Target: the pentacotripeptide-repeat region of a PRORP domain-containing protein from *Asparagus officinalis*.

Target sequence: MFPIIKICLGCYPTNYTLGSVLSACSSLCEIDFGKQIHGYLVKYGLELDTSIGNSLCGLYSKCGRLKLAAKAFQRIEDKNVISWTTIVLACGDNGNAELGLRMFADMLVENVQPNEFTLTSAMSLCCVAPDLCLGKQVYS

Starting binder sequence: SLSKEEKAERAKKRIKILEKKGVIKIKIDLEKGKFTFGSKDKELAKKLGTIVLTLLVIDSMIDFMKKSKKPYAKERLKILKKLKKKYEKELKN

Here is the predicted structure of the unmutated complex.
Amino acid sequence: MFPIIKICLGCYPTNYTLGSVLSACSSLCEIDFGKQIHGYLVKYGLELDTSIGNSLCGLYSKCGRLKLAAKAFQRIEDKNVISWTTIVLACGDNGNAELGLRMFADMLVENVQPNEFTLTSAMSLCCVAPDLCLGKQVYS
Amino acid sequence: SLSKEEKAERAKKRIKILEKKGVIKIKIDLEKGKFTFGSKDKELAKKLGTIVLTLLVIDSMIDFMKKSKKPYAKERLKILKKLKKKYEKELKN
């Protein structure tokens, strides 16, 4: 693991560089390598970082591991709009709309302002958009 | 519990509030994750549109929690009703 990380990141890993490697792992479905990186991150407390934690959440979501994605999300110290949107999307992509909507409500309770991406994801989860035909109904 | 038609009518009433406040058009692209609001004041339209769309989601979640038999449903419903009042107040301001 260390030589691969060093080669990919140059001399030493940074939080942004580790996040980029995790994003590549999720794109390549390298779940086993991603888990090794996760173990390294936990050993040094780096999983608490917003950027790294968001990347871990995304990795586990794309690999169908919603429970691991939720655990990574919970460990983030300073959750931002990306953190919340990632777990909402993860729930939908992994077939748990109820948890996704619960996460969306918790986002609102925490006064984290949803962006357009978060809102469209939540609307898809609760099937509001098809009834309003919001992509089909344009109000003049 | 509300029918499909009743839920649609509730949603249309909330969207009509945007029209009364000068938001002329609403287009939602779920595939791109974007909203487009027609208005002479783009920032106001985005603010009000976001509030209304958030309320549409809250309405749906309340409907879902009312049907739920889970032990946490009563507490979640209470939270959702508080959120609804908060965003309805913001829409009037």

The structures and the outcomes described here are all computational predictions; none has been measured in the laboratory.

### Variant 1: A8V

On the binder's first helix, Ala8 becomes Val8. This variant scores below the parent sequence. Ala8 only grazes the target's Asp131, and Val8 keeps no steady contact there. Elsewhere, Val57 loses its packing on the target's Cys126, and Arg76 loses a hydrogen bond to the backbone of Arg102. Why so small a change at the edge would have these effects is not clear from the contacts. The parent sequence stays as it was.

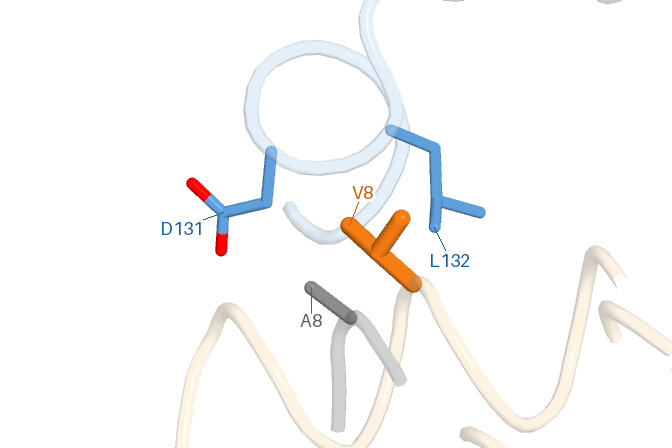
A8V on the binder, with the old side chain in gray, the new one in orange, and the target's Asp131 and Leu132 in blue. Here and below, any dashes link polar atoms that lie close in one sampled model; the text goes by what most predictions agree on, which may be fewer bonds.

### Variant 2: V57A

Val57, on the binder's second helix, is shortened to Ala57. The substitution is predicted to be strongly deleterious. In the parent sequence, Val57 packs against the target's Phe104, Ala122, Met123 and Cys126, a largely nonpolar group. With Ala57 the model no longer places the binder with confidence. Alanine offers less nonpolar surface, which probably weakens this packing. Val57 is retained.

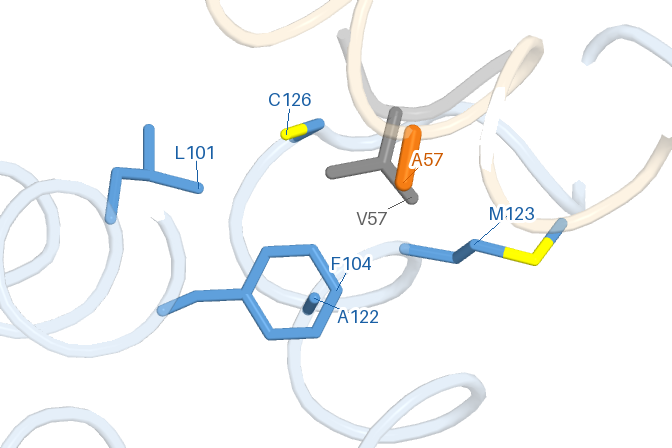
V57A beside the target's Leu101, Phe104, Ala122, Met123 and Cys126.

### Variant 3: G33W + K34N + I58N

Two neighbors on the second strand change, Gly33 to Trp and Lys34 to Asn, along with Ile58 to Asn on the second helix. Together they rank far lower than the parent sequence. Gly33 and Lys34 make only marginal contacts, around the target's Glu116 and Thr120, whereas Ile58 packs on Leu108. The variant has no reliable predicted placement. Polar Asn58 is likely a poor partner for Leu108, but the three effects cannot be separated. None is kept.

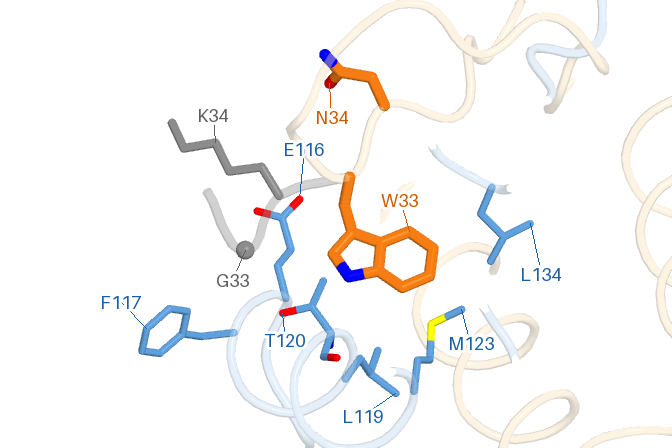
G33W and K34N, laid onto the earlier design's pose, near the target's Glu116, Phe117, Leu119, Thr120, Met123 and Leu134.

### Variant 4: I28M + G33Y + S60N

Here Ile28 on the first strand becomes Met, Gly33 on the second strand becomes Tyr, and Ser60 on the second helix becomes Asn. The combination is expected to reduce affinity greatly. Beforehand, Ile28 and Gly33 sit at the margin of the interface, and Ser60 packs on the target's Cys126. Afterward, no dependable arrangement emerges, so there are no new contacts to interpret and no single substitution to blame. The parent sequence is unchanged.

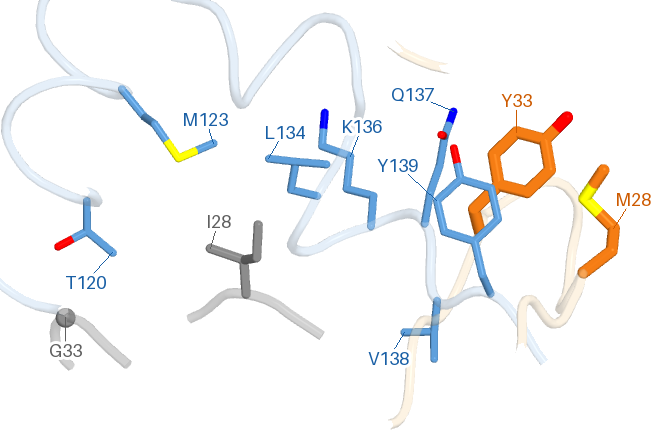
I28M and G33Y, laid onto the earlier design's pose, near the target's Thr120, Met123, Leu134, Lys136, Gln137, Val138 and Tyr139.

### Variant 5: L30E + F35I + I79T

This variant replaces Leu30 in a loop with Glu, Phe35 on the second strand with Ile, and Ile79 on the third helix with Thr. It scores below the parent sequence. Leu30 had packed on the target's Thr120, and Phe35 on Glu116, Leu119 and Thr120; Ile79 had only brushed Val109. All three contacts disappear, and the binder adopts a different pose. One plausible factor is the negative charge of Glu30 on a surface that includes Glu116. None of the three is carried forward.

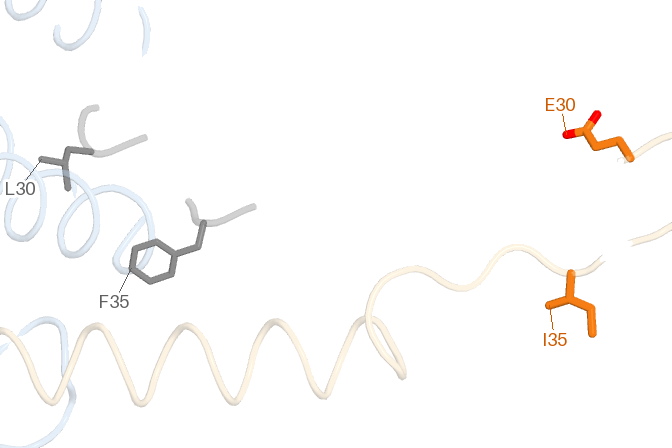
F35I and L30E, with the old binder laid onto the new pose; no target residue is close enough to be drawn.

### Variant 6: F35S + V57F + Y87G

Phe35 becomes Ser, Val57 becomes Phe, and Tyr87 on the third helix becomes Gly. The set is predicted to be highly deleterious. Phe35 and Val57 both pack on the target in the parent sequence, while Tyr87 lightly touches Leu108. The variant's pose is not trustworthy. Ser35 and Gly87 both give up nonpolar surface, a likely part of the loss, though Phe57 could contribute too. All three original residues remain.

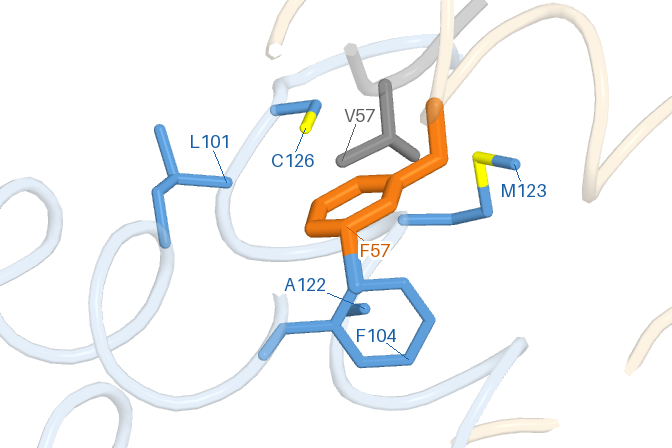
V57F beside the target's Leu101, Phe104, Ala122, Met123 and Cys126.

### Variant 7: L30T + G33H + F35H

Three substitutions fall close together: Leu30 to Thr, Gly33 to His, and Phe35 to His. This variant ranks far lower. The parent sequence uses Leu30 and Phe35 to pack around the target's Thr120, with Phe35 also meeting Glu116 and Leu119. No confident replacement for that packing is predicted. His35 is still aromatic but more polar than Phe, which may suit Leu119 less well. The parent sequence carries on unaltered.

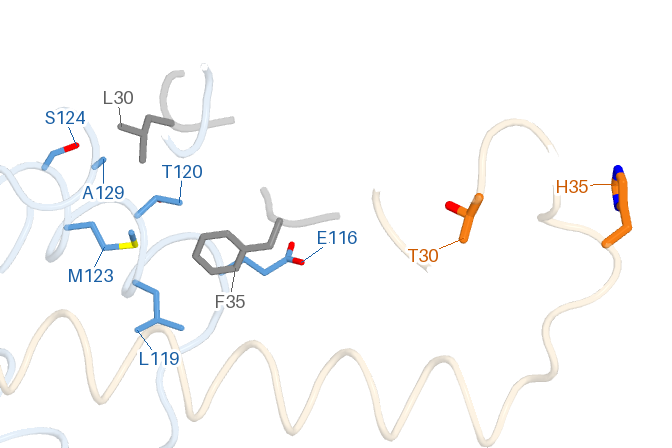
F35H and L30T, laid onto the earlier design's pose, near the target's Glu116, Leu119, Thr120, Met123, Ser124 and Ala129.

### Variant 8: L30Q

Only the loop residue Leu30 changes, to Gln. The substitution is predicted to be neutral. Leu30 packs on the target's Thr120; Gln30 makes just a light contact with Thr120 and Pro130, and Val57 no longer packs on Cys126. Even so, the score barely moves, perhaps because this loop contact contributes little. With no gain, Leu30 is kept.

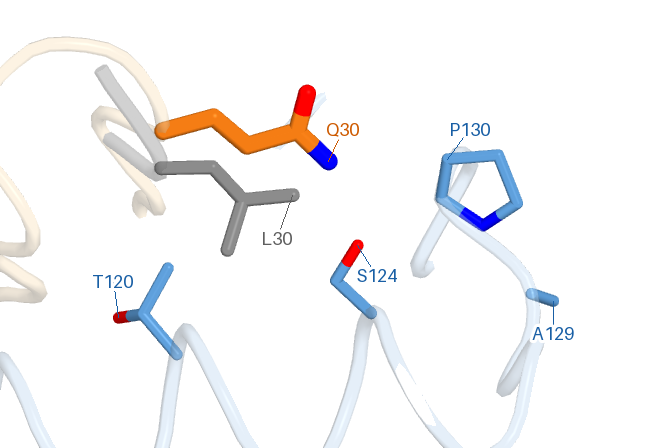
L30Q near the target's Thr120, Ser124, Ala129 and Pro130.

### Variant 9: L80Y

Leu80, on the third helix, becomes Tyr80. This variant scores above the parent sequence. Leu80 barely reaches the target's Ala105, whereas Tyr80 packs against it. The larger aromatic side chain probably covers more of this small nonpolar residue. As the only substitution made, L80Y can be credited with the predicted gain. It is carried forward, and the parent sequence now contains Tyr80.

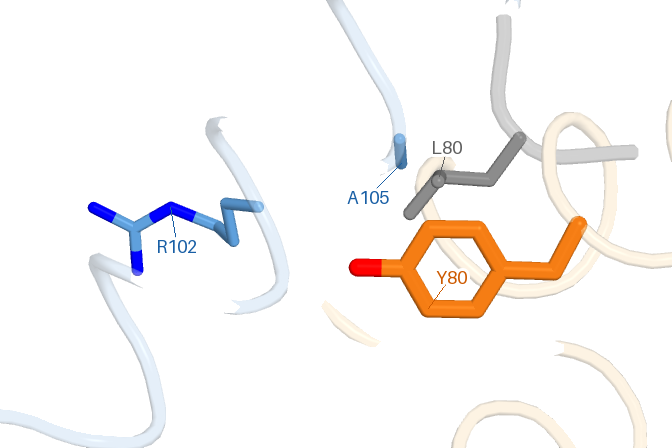
L80Y beside the target's Arg102 and Ala105.

### Variant 10: F35T + K67E + R76P

Phe35 becomes Thr, Lys67 on the second helix becomes Glu, and Arg76 on the third helix becomes Pro. Affinity is expected to fall sharply. Lys67 and Arg76 had formed salt bridges with the target's Asp131 and Asp106; both are lost, as is Arg76's hydrogen bond to the backbone of Arg102. Thr35 retains only light contact with Glu116 and Thr120. Losing two favorable charge pairs is a likely contributor, but the shares are unknown. None is adopted.

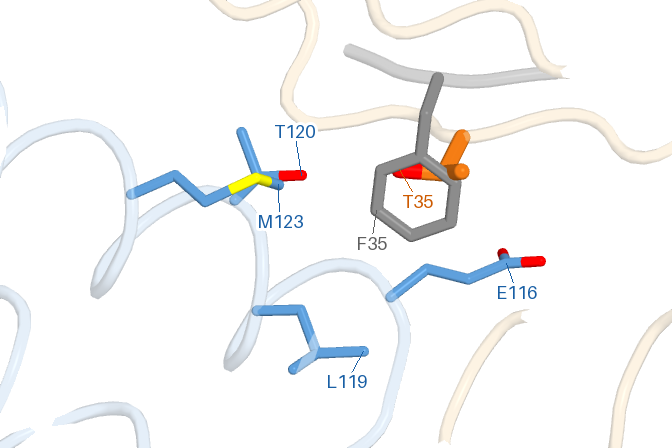
F35T near the target's Glu116, Leu119, Thr120 and Met123.

### Variant 11: L53V

On the second helix, Leu53 is trimmed to Val53. It ranks lower than the parent sequence. Both side chains pack on the target's Leu119 and Met123, so the list of partners does not explain the drop. The pose shifts, and Met61 gains packing on Phe104. Valine's smaller size may leave the contact less well filled. Leu53 stays.

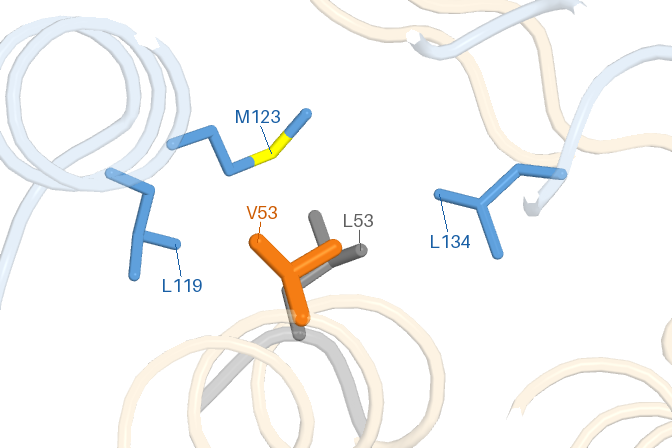
L53V, with the old binder laid onto the new pose, near the target's Leu119, Met123 and Leu134.

### Variant 12: K4L + M61F + R76A

Lys4 on the first helix becomes Leu, Met61 on the second becomes Phe, and Arg76 on the third becomes Ala. The combination is predicted to be severely deleterious. Lys4 has no steady target contact; Met61 packs on Leu101 and Ala105, and Arg76 pairs with Asp106. The variant yields no clear pose. Ala76 cannot form that salt bridge, which probably matters, although M61F may matter as well. The parent sequence is left alone.

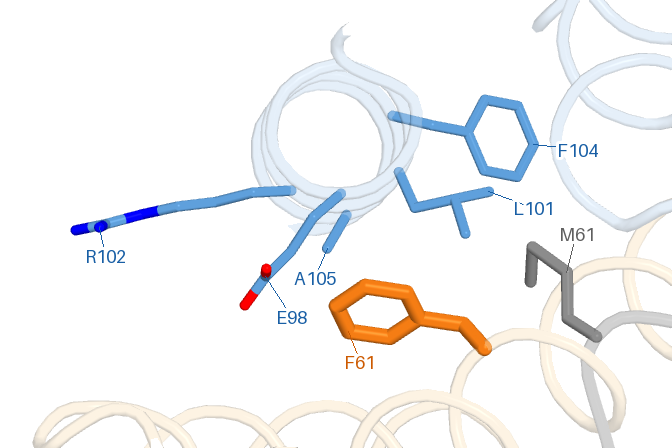
M61F near the target's Glu98, Leu101, Arg102, Phe104 and Ala105.

### Variant 13: I58V + D63E + L83R

Ile58 becomes Val and Asp63 becomes Glu, both on the second helix, while Leu83 on the third becomes Arg. This variant scores far below the parent sequence. Ile58 and Leu83 both pack on the target's Leu108, with Leu83 also covering Ala105 and Val109; Asp63 merely touches Asp131. The model finds no firm placement afterward. A charged Arg83 is probably ill suited to that nonpolar patch, but the trial does not isolate it. All three are dropped.

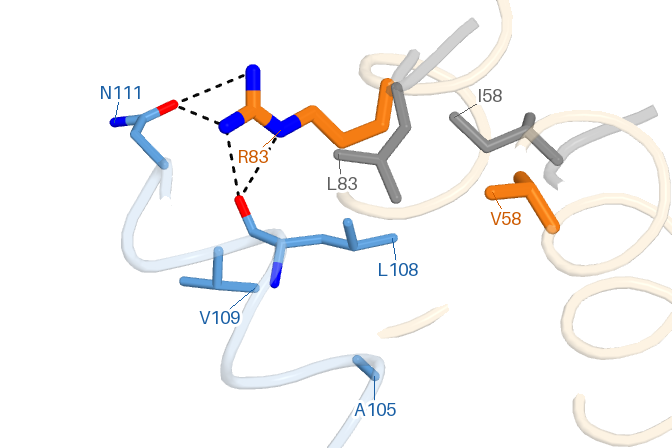
L83R and I58V near the target's Ala105, Leu108, Val109 and Asn111.

### Variant 14: K25F + F37Y + K46R

Lys25 on the first strand becomes Phe, Phe37 on the second becomes Tyr, and Lys46 on the second helix becomes Arg. Together they are predicted to be beneficial. None of the old residues holds a steady target contact; of the new ones, only Tyr37 does, through a hydrogen bond to Glu116. Tyrosine's hydroxyl makes that bond possible, so it may help. The pose also shifts, gaining some packing and losing some, so credit stays shared. All three join the parent sequence.

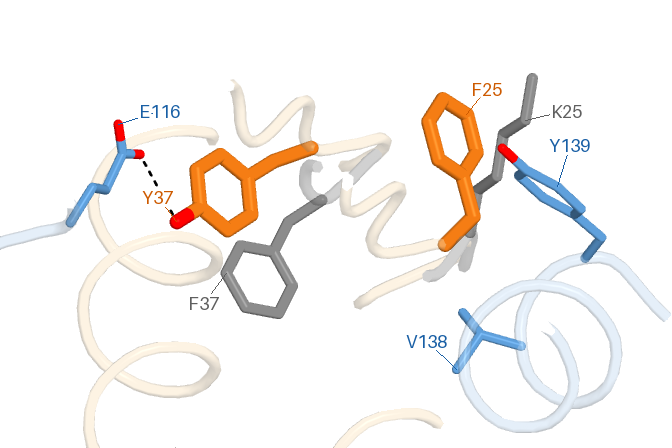
K25F and F37Y, with the old binder laid onto the new pose, near the target's Glu116, Val138 and Tyr139.

### Variant 15: I15L + F35D + R76M

Ile15 on the first helix becomes Leu, Phe35 becomes Asp, and Arg76 becomes Met. The variant is expected to bind much more weakly. Ile15 loses its packing on the target's Leu134 and Val138. Asp35 places a negative charge near Glu116, and Met76 packs on Leu101 and Arg102 but gives up the salt bridge with Asp106. Unfavorable charge changes are the likeliest explanation. New packing by Met61 and Tyr72 does not compensate, and the parent sequence stands.

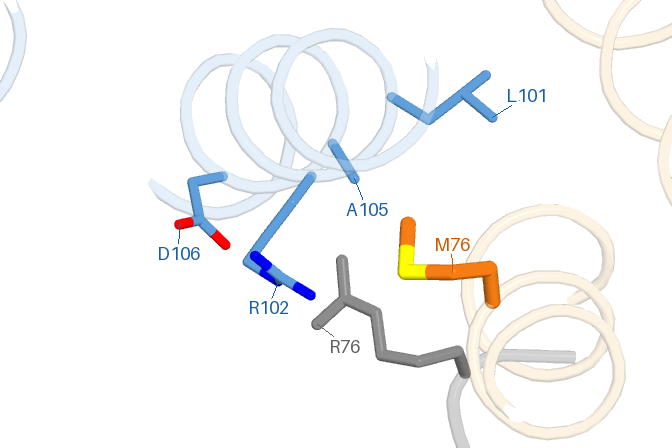
R76M near the target's Leu101, Arg102, Ala105 and Asp106.

### Variant 16: I24N + F35W + S60F

Ile24 on the first strand becomes Asn, Phe35 becomes Trp, and Ser60 becomes Phe. Overall, the score is essentially level with the parent sequence. Trp35 packs on the target's Glu116 and Leu119 and hydrogen-bonds to Thr120; Phe60 adds Leu101 to the existing contact with Cys126. Meanwhile, Leu30 loses Ala129 and Val57 loses Met123. These gains and losses may offset one another. The substitutions are not retained.

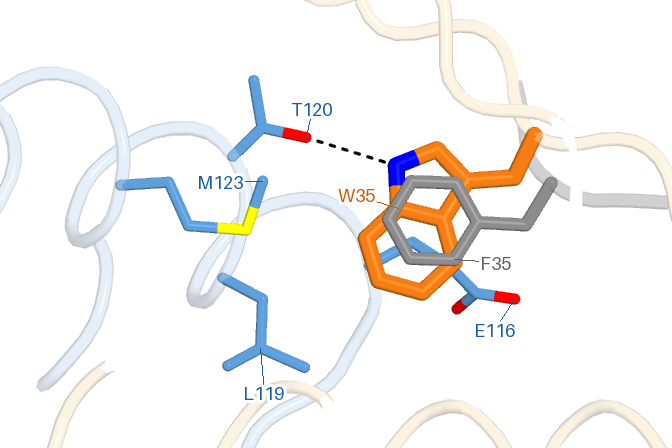
F35W near the target's Glu116, Leu119, Thr120 and Met123.

### Variant 17: I26M + L53Y + I58W

Ile26 on the first strand becomes Met, while Leu53 and Ile58 on the second helix become Tyr and Trp. This variant ranks far below the parent sequence. Leu53 packs on the target's Leu119 and Met123, Ile58 packs on Leu108, and Ile26 grazes Val138. No credible pose follows. The two larger aromatic side chains may be too bulky for their positions, though the combination leaves this open. The earlier residues are kept.

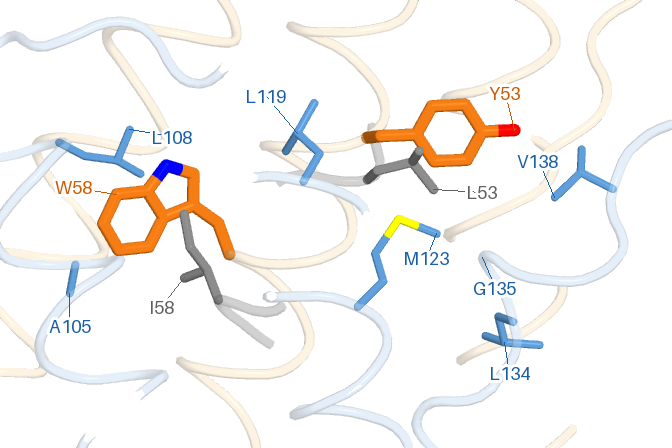
L53Y and I58W near the target's Ala105, Leu108, Leu119, Met123, Leu134, Gly135 and Val138.

### Variant 18: K27R + T50I + F64I

Lys27 on the first strand becomes Arg; on the second helix, Thr50 and Phe64 both become Ile. The set scores above the parent sequence. Ile50 still packs on the target's Leu119, and Ile64 gains packing on Ala129, where Phe64 had no steady contact. Arg46 now packs on Glu116, while Leu30 loses Ala129. More nonpolar surface at position 50 may help against Leu119, but the gain belongs to the set. All three are carried forward.

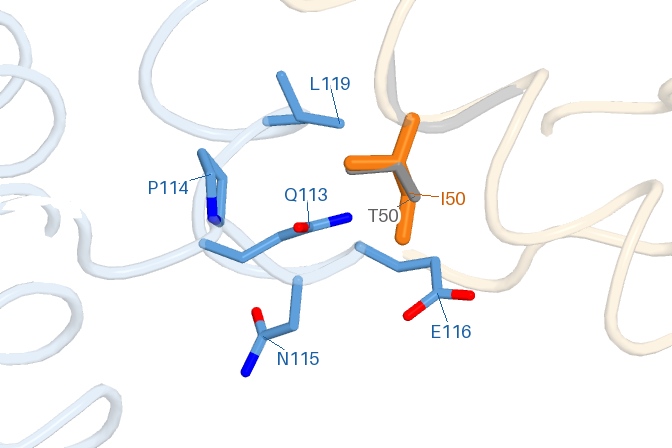
T50I, with the old binder laid onto the new pose, near the target's Gln113, Pro114, Asn115, Glu116 and Leu119.

### Variant 19: I50F + L56I + I64V

Three nonpolar residues on the second helix are exchanged for others: Ile50 to Phe, Leu56 to Ile, and Ile64 to Val. The result is predicted to be deleterious. Phe50 reaches more of the target, packing on Gln113, Pro114 and Leu119. Yet Ile56 loses Leu134, Gln137 and Val138, and Val64 loses Ala129. Tyr37's hydrogen bond to Glu116 also vanishes. These losses probably outweigh the added contacts. The parent sequence is not changed.

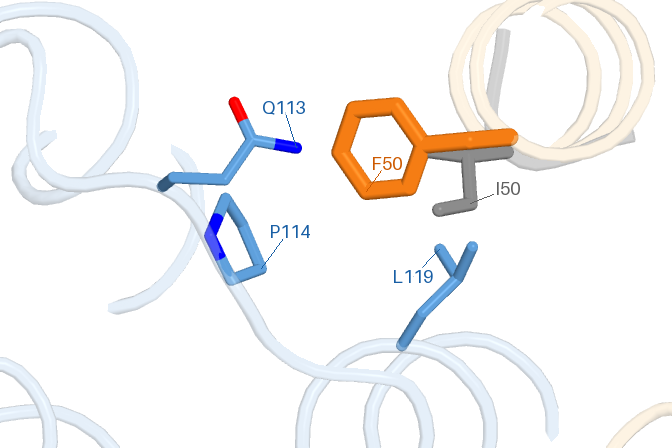
I50F, with the old binder laid onto the new pose, near the target's Gln113, Pro114 and Leu119.

### The final design

The best-scoring design is the parent sequence left after the last variant. It combines L80Y, K25F, F37Y, K46R, K27R, T50I and F64I, and ranks far above the starting binder.

Final binder sequence: SLSKEEKAERAKKRIKILEKKGVIFIRIDLEKGKFTYGSKDKELARKLGIIVLTLLVIDSMIDIMKKSKKPYAKERLKIYKKLKKKYEKELKN

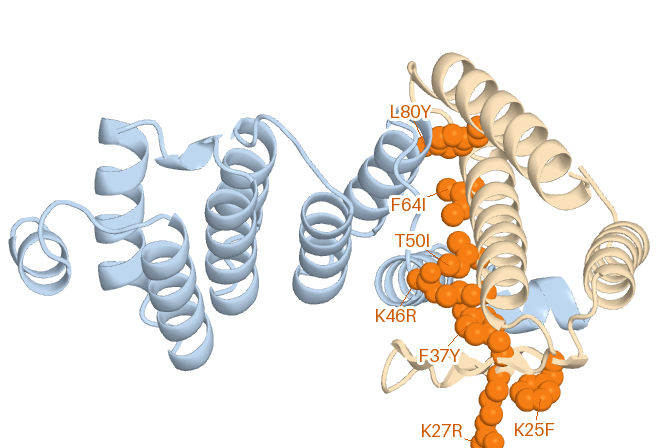
The whole final complex, with the target in pale blue, the binder in pale orange, and the side chains that differ from the start as orange spheres.

### What this target wants from a binder

The predictions favor a nonpolar second helix at the center of the interface. Val57 has the clearest support: trimming it alone to Ala is strongly unfavorable. Leu53 also outperforms Val when tested alone. Ile58 and Leu56 appear to need fitted nonpolar side chains, against the target's Leu108 and its Leu134–Val138 region respectively, but their substitutions were tested only in groups. Ile50 and Ile64 belong to a favorable set, with the same caution.

On the third helix, Tyr80 is favored over Leu against Ala105. Leu83 suits the nonpolar patch around Leu108 and Val109, where a charged replacement looks risky. Arg76 faces Asp106, and every variant that removes it ranks far lower, always alongside other changes. Lys67 likewise pairs with Asp131, and Arg46 with Glu116 in the final model. Basic side chains therefore look sensible opposite these acidic residues, and acidic ones do not.

At the second strand, position 35 seems to prefer a large, mostly nonpolar aromatic: Trp is tolerated within a neutral set, while sets containing Ile, Ser, His, Thr or Asp all score lower. Tyr37 can add a hydrogen bond to Glu116. Gly33 is best left alone, since each set replacing it with a larger residue fares badly. The loop at Leu30 is more forgiving, as Gln alone is neutral there. Finally, more contacts do not guarantee a better score, so a new contact is worth weighing against those it displaces.